Computed effects of sequence changes in a nanobody directed at UPF0215 protein A3K78_06860

The target was UPF0215 protein A3K78_06860 from Candidatus Bathyarchaeota; the sequence used may be one domain of it. All structures and all effects on binding described here came from computation, and none was measured at the bench.

Target sequence: MSLLSLVGVEDGSFEAFKPGQSTLLCAVLMIGDRVETLRLGRITVDGRDAMDVLLSMLVNTRCDAVILGGVSFAGFNVVDPHRLSDELGVPVIVSSGDRPDSASVLNALKTHFSDWEDRWTPIARLGDVYSVTTKTGSPPVFFEVVKESKAWAESVLRSSSSLTRIPEPVRVAGIVARGLTRSA

The site was built mostly from loops. One ran from Phe14 to Lys18 and presented the aromatic Phe17; others contributed Ser72 to Phe76 and Gly97 to Asp101. Beside them lay an acidic strand pair, Glu10 and Asp11, and a helical face with Ser104, Val105, Ala108 and His112.

The binder was a nanobody, numbered sequentially along its chain.

Starting sequence: EVQLVESGGGLVRAGGSLRLSCAASLRSPDLRIDAMGWFRQDPGKEREFVAAIRWSSGSTSYPDSVKGRFTISKDNARNAVYLQMNNLKPEDTAVYYCAVLVKRGNSKLPVQYWGQGTQVTVSS

The two are predicted to dock like this:
């Protein structure tokens, strides 16, 4: 069995309704169940810097794929999975615990952001949403995939899930990011 | 799919107190409140953040202009928040708006909804 090297990406905690605050973005490289590298970056809540910060965090990182915990980090700070895939030269999987509600997202963007089109465009470019059961007895994980097949992404999601239905690189990245930003 | 009902505004003399209430009605059982809060707006000015409470942690946030005078609290059973406003000043006169951030299930993309606003007037 060939072990894949996978990067998982998640964001930290932040206060509600406080525009312009910062939080963390965390990227964790795992090979099998072993954490190899951890990278952190600071991003702006509802800002436009998550894409560039993530690219900077992953410069010179070699991996077989990136798994994103959604495309929206720190609120509506959007990462473009197609651009990420192109720049890193690897497949990108976007994973979610619930089916995306694109109509609600678009409405929220139009209501609250004058630059809503720029934020929406990467979301609109994502293709079909698929689902896969990664842990028996748990709800399915929903995903989109860039630069690889549905079947390949299903295999990656199943094989990278262990303790929960969530892929381990994403689960670990979330624990780190939220643990470091939960304030007293 | 989300409705906010505000109440408790009115006219009060400087130094007095008011308690604003806001209840959220969620149409679907898979919707969850992520946070609720209050903003205020004077005519001709930008809307100002007043208070927020994160639903899961109970963590609160306030700007310096109201810290120590205003307290936000929540009632999970009623999906409601309250703003206790003490030692009111004429500068606190504004329309106060309730806001809620709502998520579907485990989604990371909250949707914000506004109430219609309630007038608070503080006379000298």
């Amino acid at each position: 069995m060939s072990l894949l090297s996978l990067v998982g990406v998640e964001d930290g905690s932040f206060e509600a309704f406080k525009p312009g605050q910062s939080t963390l973005l965390c990227a964790v490289l795992m090979i099998g169940d072993r954490v190899e590298t951890l990278r952190l970056g600071r991003i702006t809540v509802d800002g436009r810097d998550a894409m560039d910060v993530l690219l900077s965090m992953l410069v010179n990182t070699r991996c077989d794929a990136v798994i994103l915990g959604g495309v929206s980090f720190a609120g509506f700070n959007v990462v473009d999975p197609h651009r990420l895939s192109d720049e890193l030269g690897v497949p990108v999987i976007v994973s979610s615990g619930d089916r995306p509600d694109s109509a609600s997202v678009l409405n929220a963007l139009k209501t609250h952001f004058s630059d809503w089109e720029d934020r929406w465009t990467p979301i609109a470019r994502l293709g079909d949403v698929y689902s896969v059961t990664t842990k028996t007895g748990s709800p399915p994980v929903f995903f989109e995939v860039v630069k690889e097949s549905k079947a390949w992404a299903e295999s990656v999601l199943r094989s990278s899930s262990s303790l929960t239905r969530i892929p381990e690189p994403v689960r670990v990245a979330g624990i780190v990011a939220r643990g470091l930003t939960r304030s007293a | 799919e989300v409705q906010l009902v505000e109440s408790g505004g009115g006219l009060v003399r400087a130094g007095g107190s008011l308690r604003l209430s806001c209840a959220a009605s969620l149409r679907s059982p898979d919707l969850r409140i992520d946070a609720m809060g209050w903003f205020r707006q004077d005519p001709g000015k930008e809307r100002e953040f007043v208070a927020a409470i994160r639903w899961s942690s109970g963590s609160t946030s306030y700007p310096d202009s109201v810290k120590g005078r205003f307290t936000i609290s929540k009632d999970n059973a009623r999906n409601a928040v309250y703003l206790q406003m003490n030692n009111l000043k004429p500068e606190d006169t504004a329309v106060y708006y309730c806001a809620v951030l709502v998520k579907r299930g485990n989604s990371k993309l909250p949707v914000q909804y506004w109430g219609q606003g309630t007038q608070v007037t503080v006379s000298s």

In the starting model, binder residues Phe39, Phe49, Ala52, Ala99, Leu101 and Gln112 surrounded target Phe17. Binder Arg54 bonded to the Phe14 backbone, Arg104 paired with Asp101, and Lys108 paired with Glu10 and Asp11. Each variant below carried its change on the best design to that point, the incumbent.

1. R54K, in CDR2, was predicted to be strongly deleterious, and the incumbent stayed. Binder Arg54 had hydrogen-bonded to the backbone of target Phe14 and lain against Ala16. With lysine the model gave no reliable placement. Lysine keeps the positive charge but has fewer hydrogen-bonding groups, which may be why it was a poor substitute.

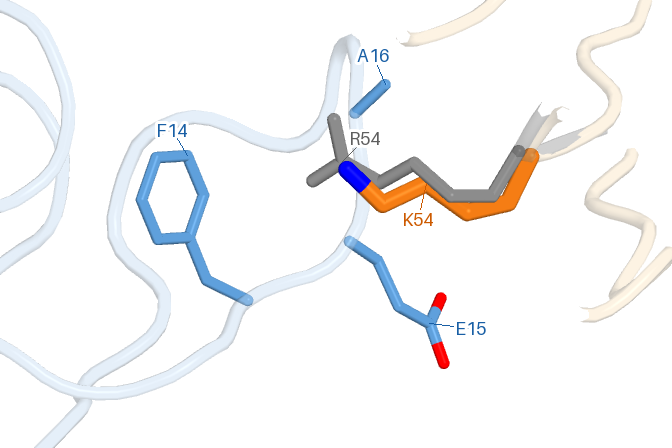
Close-up of R54K, with the old side chain in gray, the new one in orange and target residues Phe14, Glu15 and Ala16 in blue. Only one of the repeated predictions is pictured each time, with dashes for its possible hydrogen bonds; a bond that most other predictions lack is treated as absent in the text.

2. L101V, in CDR3, was expected to hurt binding badly, so it was not kept. Binder Leu101 had packed against target Phe17. The variant's pose could not be trusted, so its new contacts are unknown. Valine is smaller than leucine and probably covered the aromatic ring less well.

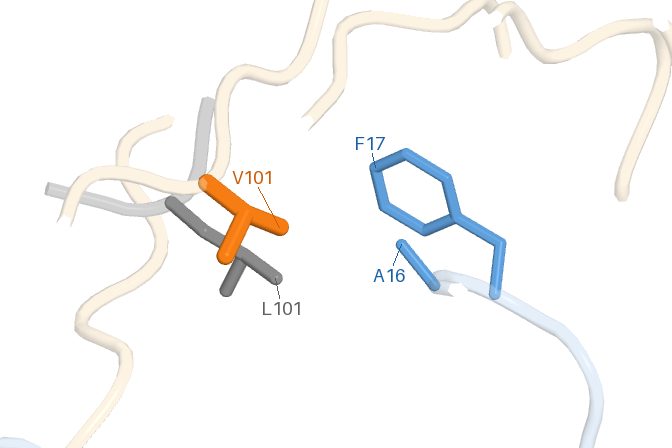
Close-up of L101V with target residues Ala16 and Phe17.

3. V111E, near the end of CDR3, was computed to be unfavorable, and the incumbent was retained. Binder Val111 had made an apolar contact with target Ala108 on the helix. Losing that contact to an acidic side chain may have contributed, but with no dependable pose the cause remained open.

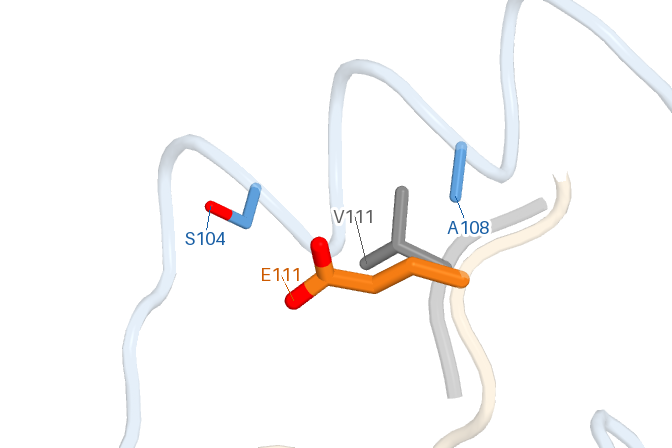
Close-up of V111E with target residues Ser104 and Ala108.

4. G105K, in CDR3, was predicted to destabilize the complex severely and was dropped. Binder Gly105 had only brushed target Asp98. A lysine there could in principle have attracted the aspartate, yet the model found no convincing arrangement. The likelier problem was bulk, since glycine has no side chain at all.

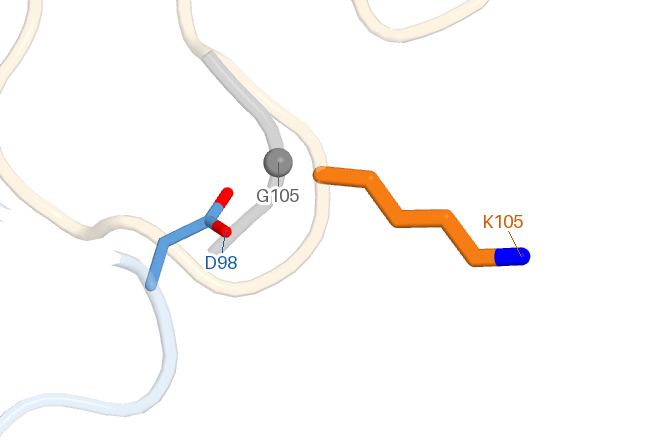
Close-up of G105K with target residue Asp98.

5. S107R, also in CDR3, was predicted to be very harmful; the incumbent was unchanged. Binder Ser107 had sat at the margin of target Asp98, with little contact. Arginine's charge is opposite to that of aspartate, so simple electrostatics would not have foretold this result. The variant's pose was unreliable, and the contacts did not explain the loss.

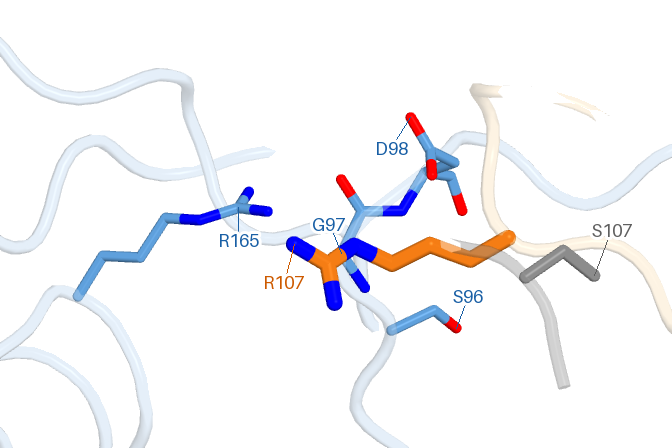
Close-up of S107R, laid onto the earlier design's pose, with target residues Ser96, Gly97, Asp98 and Arg165.

6. G37L in CDR1 and R104S in CDR3 were made together, and the pair was expected to hurt. Neither was carried forward. Binder Gly37 had lightly touched target Phe17, while binder Arg104 had formed a salt bridge with target Asp101. Serine has no charge with which to keep that bridge, a plausible part of the cost, but the share owed to each change could not be separated.

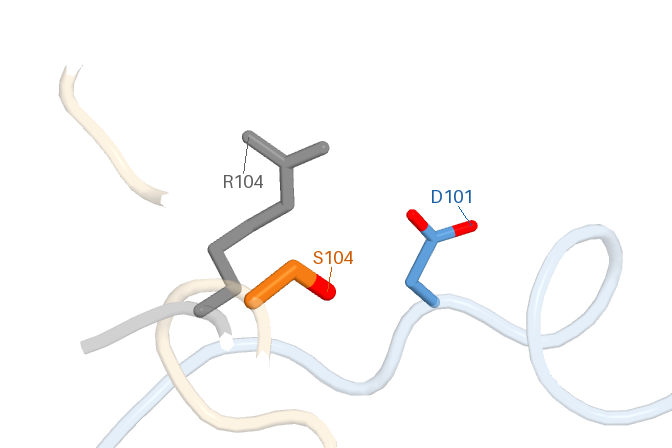
Close-up of R104S, laid onto the earlier design's pose, with target residue Asp101.

7. S61H in CDR2 and V111L in CDR3 were made together, and the pair was predicted to be beneficial. Both entered the incumbent. Binder Ser61 had hydrogen-bonded to target Glu15; His61 instead packed against Glu15 and bonded to the backbone of Ala16. Leu111 touched target Ser104 and Ala108 only lightly, where valine had packed on Ala108. The larger histidine may have supplied useful contact, though the pair did not show which change mattered.

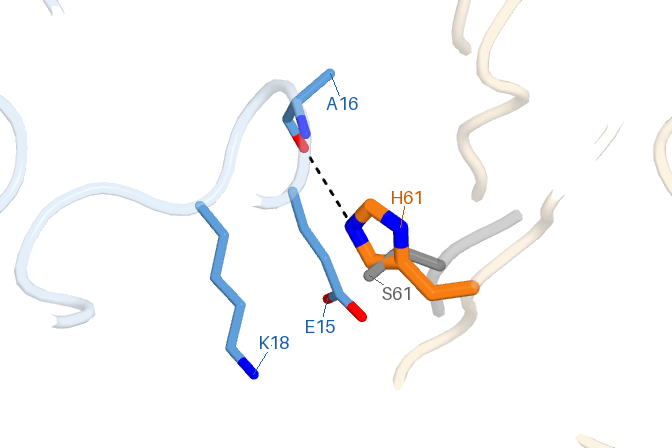
Close-up of S61H with target residues Glu15, Ala16 and Lys18.

8. R54F in CDR2 and G105R in CDR3, again a joint variant, were computed to be highly unfavorable and were discarded. Phenylalanine cannot make the side-chain hydrogen bond that binder Arg54 had made to the Phe14 backbone of the target, and arginine placed a large group where binder Gly105 had had none. Either could have been responsible; the model offered no trustworthy pose to decide between them.

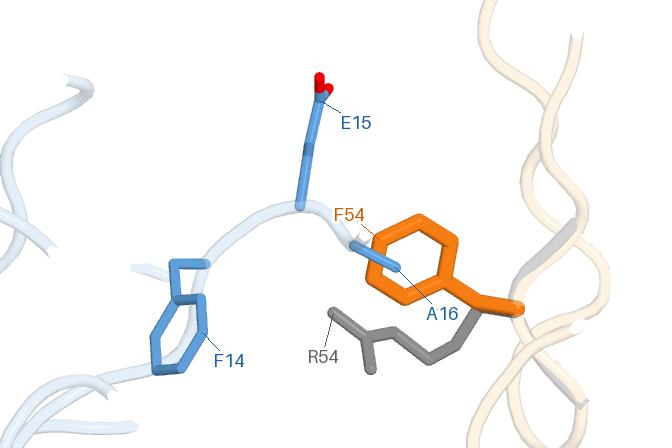
Close-up of R54F, laid onto the earlier design's pose, with target residues Phe14, Glu15 and Ala16.

9. Q112W, in CDR3, was predicted to be deleterious, leaving the incumbent in place. Binder Gln112 had packed on target Phe17 and His112, and Trp112 packed on the same two residues. The listed contacts therefore did not account for the loss, although the much larger tryptophan may have fitted less comfortably.

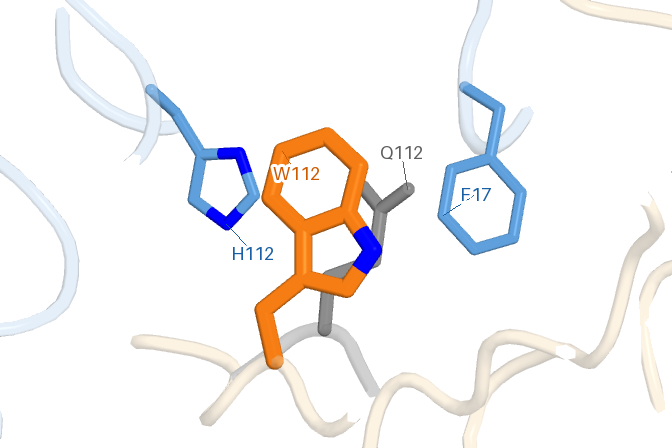
Close-up of Q112W with target residues Phe17 and His112.

10. A35I, in CDR1, was expected to hurt severely and was rejected. Binder Ala35 had made slight contact with target Ala16 and Phe17. No confident placement emerged for the isoleucine variant. The added bulk was probably too much for a position that had held only a methyl group.

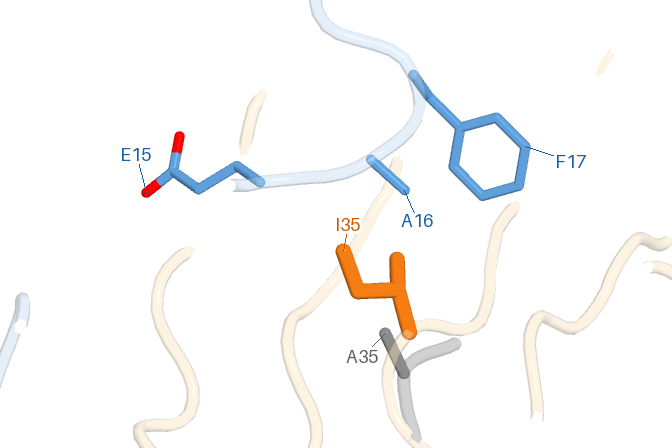
Close-up of A35I with target residues Glu15, Ala16 and Phe17.

11. P110S, in CDR3, was predicted to stabilize the complex, and serine joined the incumbent. Residue 110 of the binder grazed target Phe76 both before and after. Elsewhere, binder Trp114 gained packing on target His112, while Lys108 lost a hydrogen bond to the Ser72 backbone and Leu109 lost its packing on Val105. This mixed balance did not explain the gain; removing proline's rigid ring may have let the loop settle better.

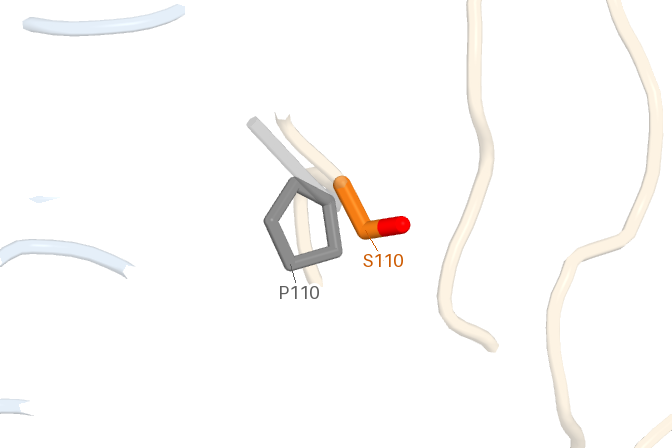
Close-up of P110S; no target residue is close enough to be drawn.

12. R104K, in CDR3, was predicted to be neutral, and the incumbent kept its arginine. Binder Arg104 had formed a salt bridge with target Asp101, and Lys104 formed one too. The preserved positive charge is the simplest reading of the unchanged outcome.

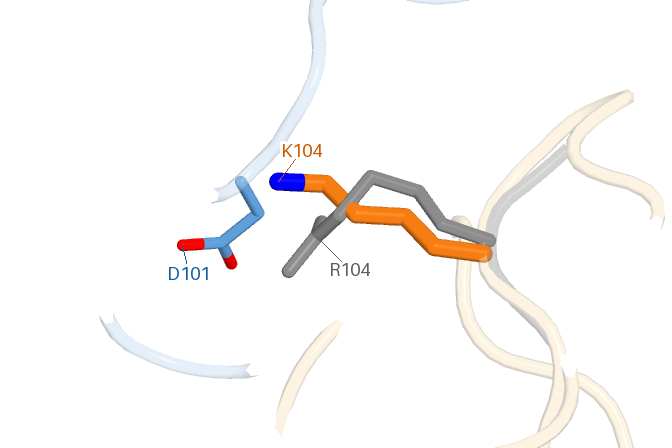
Close-up of R104K with target residue Asp101.

13. S110F, in CDR3, was computed to be strongly unfavorable, so Ser110 remained. Phe110 lightly touched target Phe14 and Phe76, where serine had touched only Phe76. The binder even regained the Lys108 bond to the Ser72 backbone and the Leu109 packing on Val105. These contacts did not explain the loss; the size of the phenylalanine may have carried a cost that they do not show.

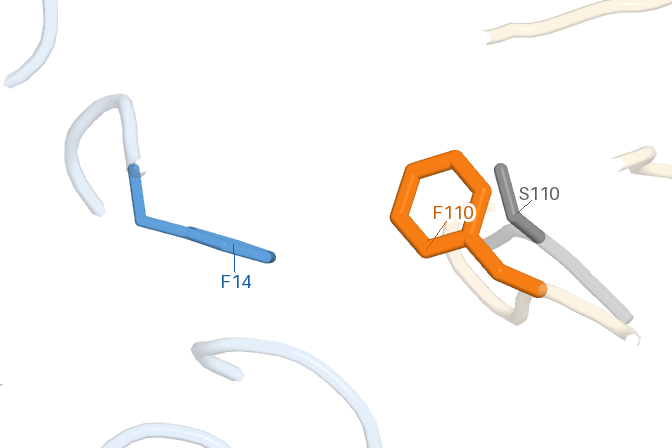
Close-up of S110F with target residue Phe14.

14. L111D, in CDR3, was predicted to be harmless but no improvement, and the incumbent kept leucine. Binder Leu111 had packed on target Ser104, whereas Asp111 hydrogen-bonded to target His112. Asn106 gained contacts with Asp98, and Lys108 regained its bond to the Ser72 backbone. Against this, Leu101 lost packing on Ala16, and the backbones of Ser107 and Gln112 lost hydrogen bonds to Asp98 and His112. The gains and losses may roughly have cancelled.

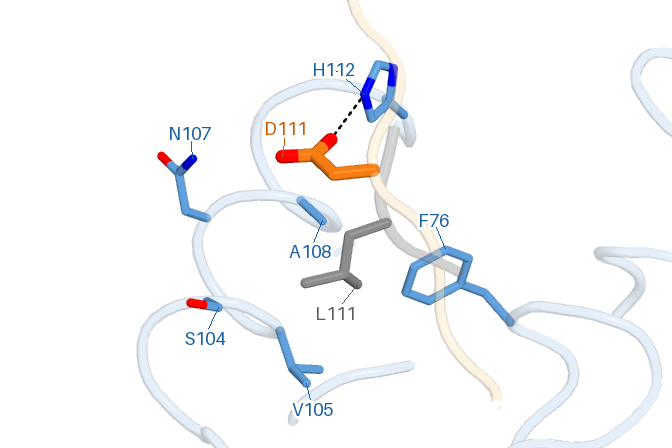
Close-up of L111D with target residues Phe76, Ser104, Val105, Asn107, Ala108 and His112.

15. S107I, in CDR3, was predicted to be helpful, and isoleucine was adopted. The backbone of binder Ser107 had hydrogen-bonded to target Asp98; Ile107 packed against that residue instead, and neighboring Asn106 gained packing on Gly97. The larger apolar side chain probably offered more contact surface than serine, without the charge that arginine had brought to this position.

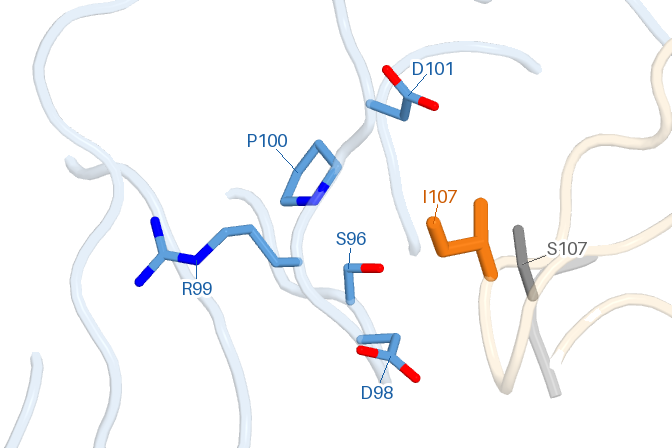
Close-up of S107I with target residues Ser96, Asp98, Arg99, Pro100 and Asp101.

The best design overall was this last one, carrying S61H, V111L, P110S and S107I. It was predicted to bind far better than the starting design, with a confidently modelled interface.

Final sequence: EVQLVESGGGLVRAGGSLRLSCAASLRSPDLRIDAMGWFRQDPGKEREFVAAIRWSSGSTHYPDSVKGRFTISKDNARNAVYLQMNNLKPEDTAVYYCAVLVKRGNIKLSLQYWGQGTQVTVSS

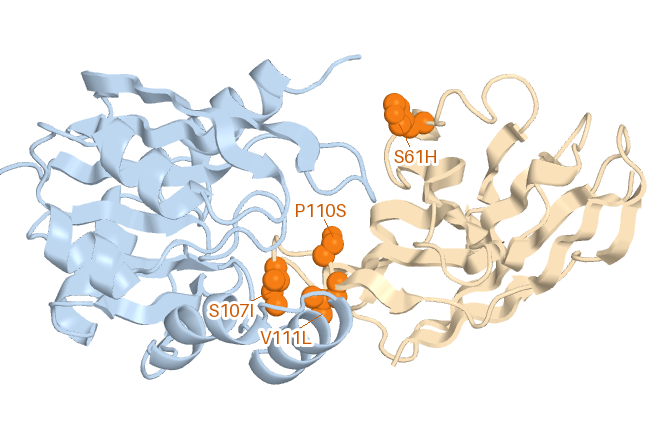
The whole final complex, with the target in pale blue, the binder in pale orange and the side chains that differ from the start shown as orange spheres.

The predictions favor a binder that encloses target Phe17 with apolar and aromatic side chains, here Phe39, Phe49, Ala52, Ala99 and Leu101. Leucine at 101 was clearly preferred to valine. Arginine at 54 appeared important beside the Phe14 to Ala16 loop, as lysine failed there and phenylalanine failed in a joint variant. The acidic patches call for positive charge: Lys108 faced Glu10 and Asp11, while either arginine or lysine served at 104 opposite Asp101. Binder Glu1, close to Asp101 in the final model, was a like-charge neighbor of doubtful value.

Small residues were favored at 35 and 105, and serine at 110 over both proline and phenylalanine. Position 107 favored apolar isoleucine over serine, with arginine strongly disfavored. Position 112 favored glutamine over tryptophan. Position 111 was harder to read: glutamate was unfavorable in the starting design, aspartate was neutral in a later one, and leucine was helpful only in company with histidine at 61. The value of that histidine is likewise unproven on its own. Bulk added where contact was already slight was usually costly in these predictions, but Ile107 shows that it was not always so.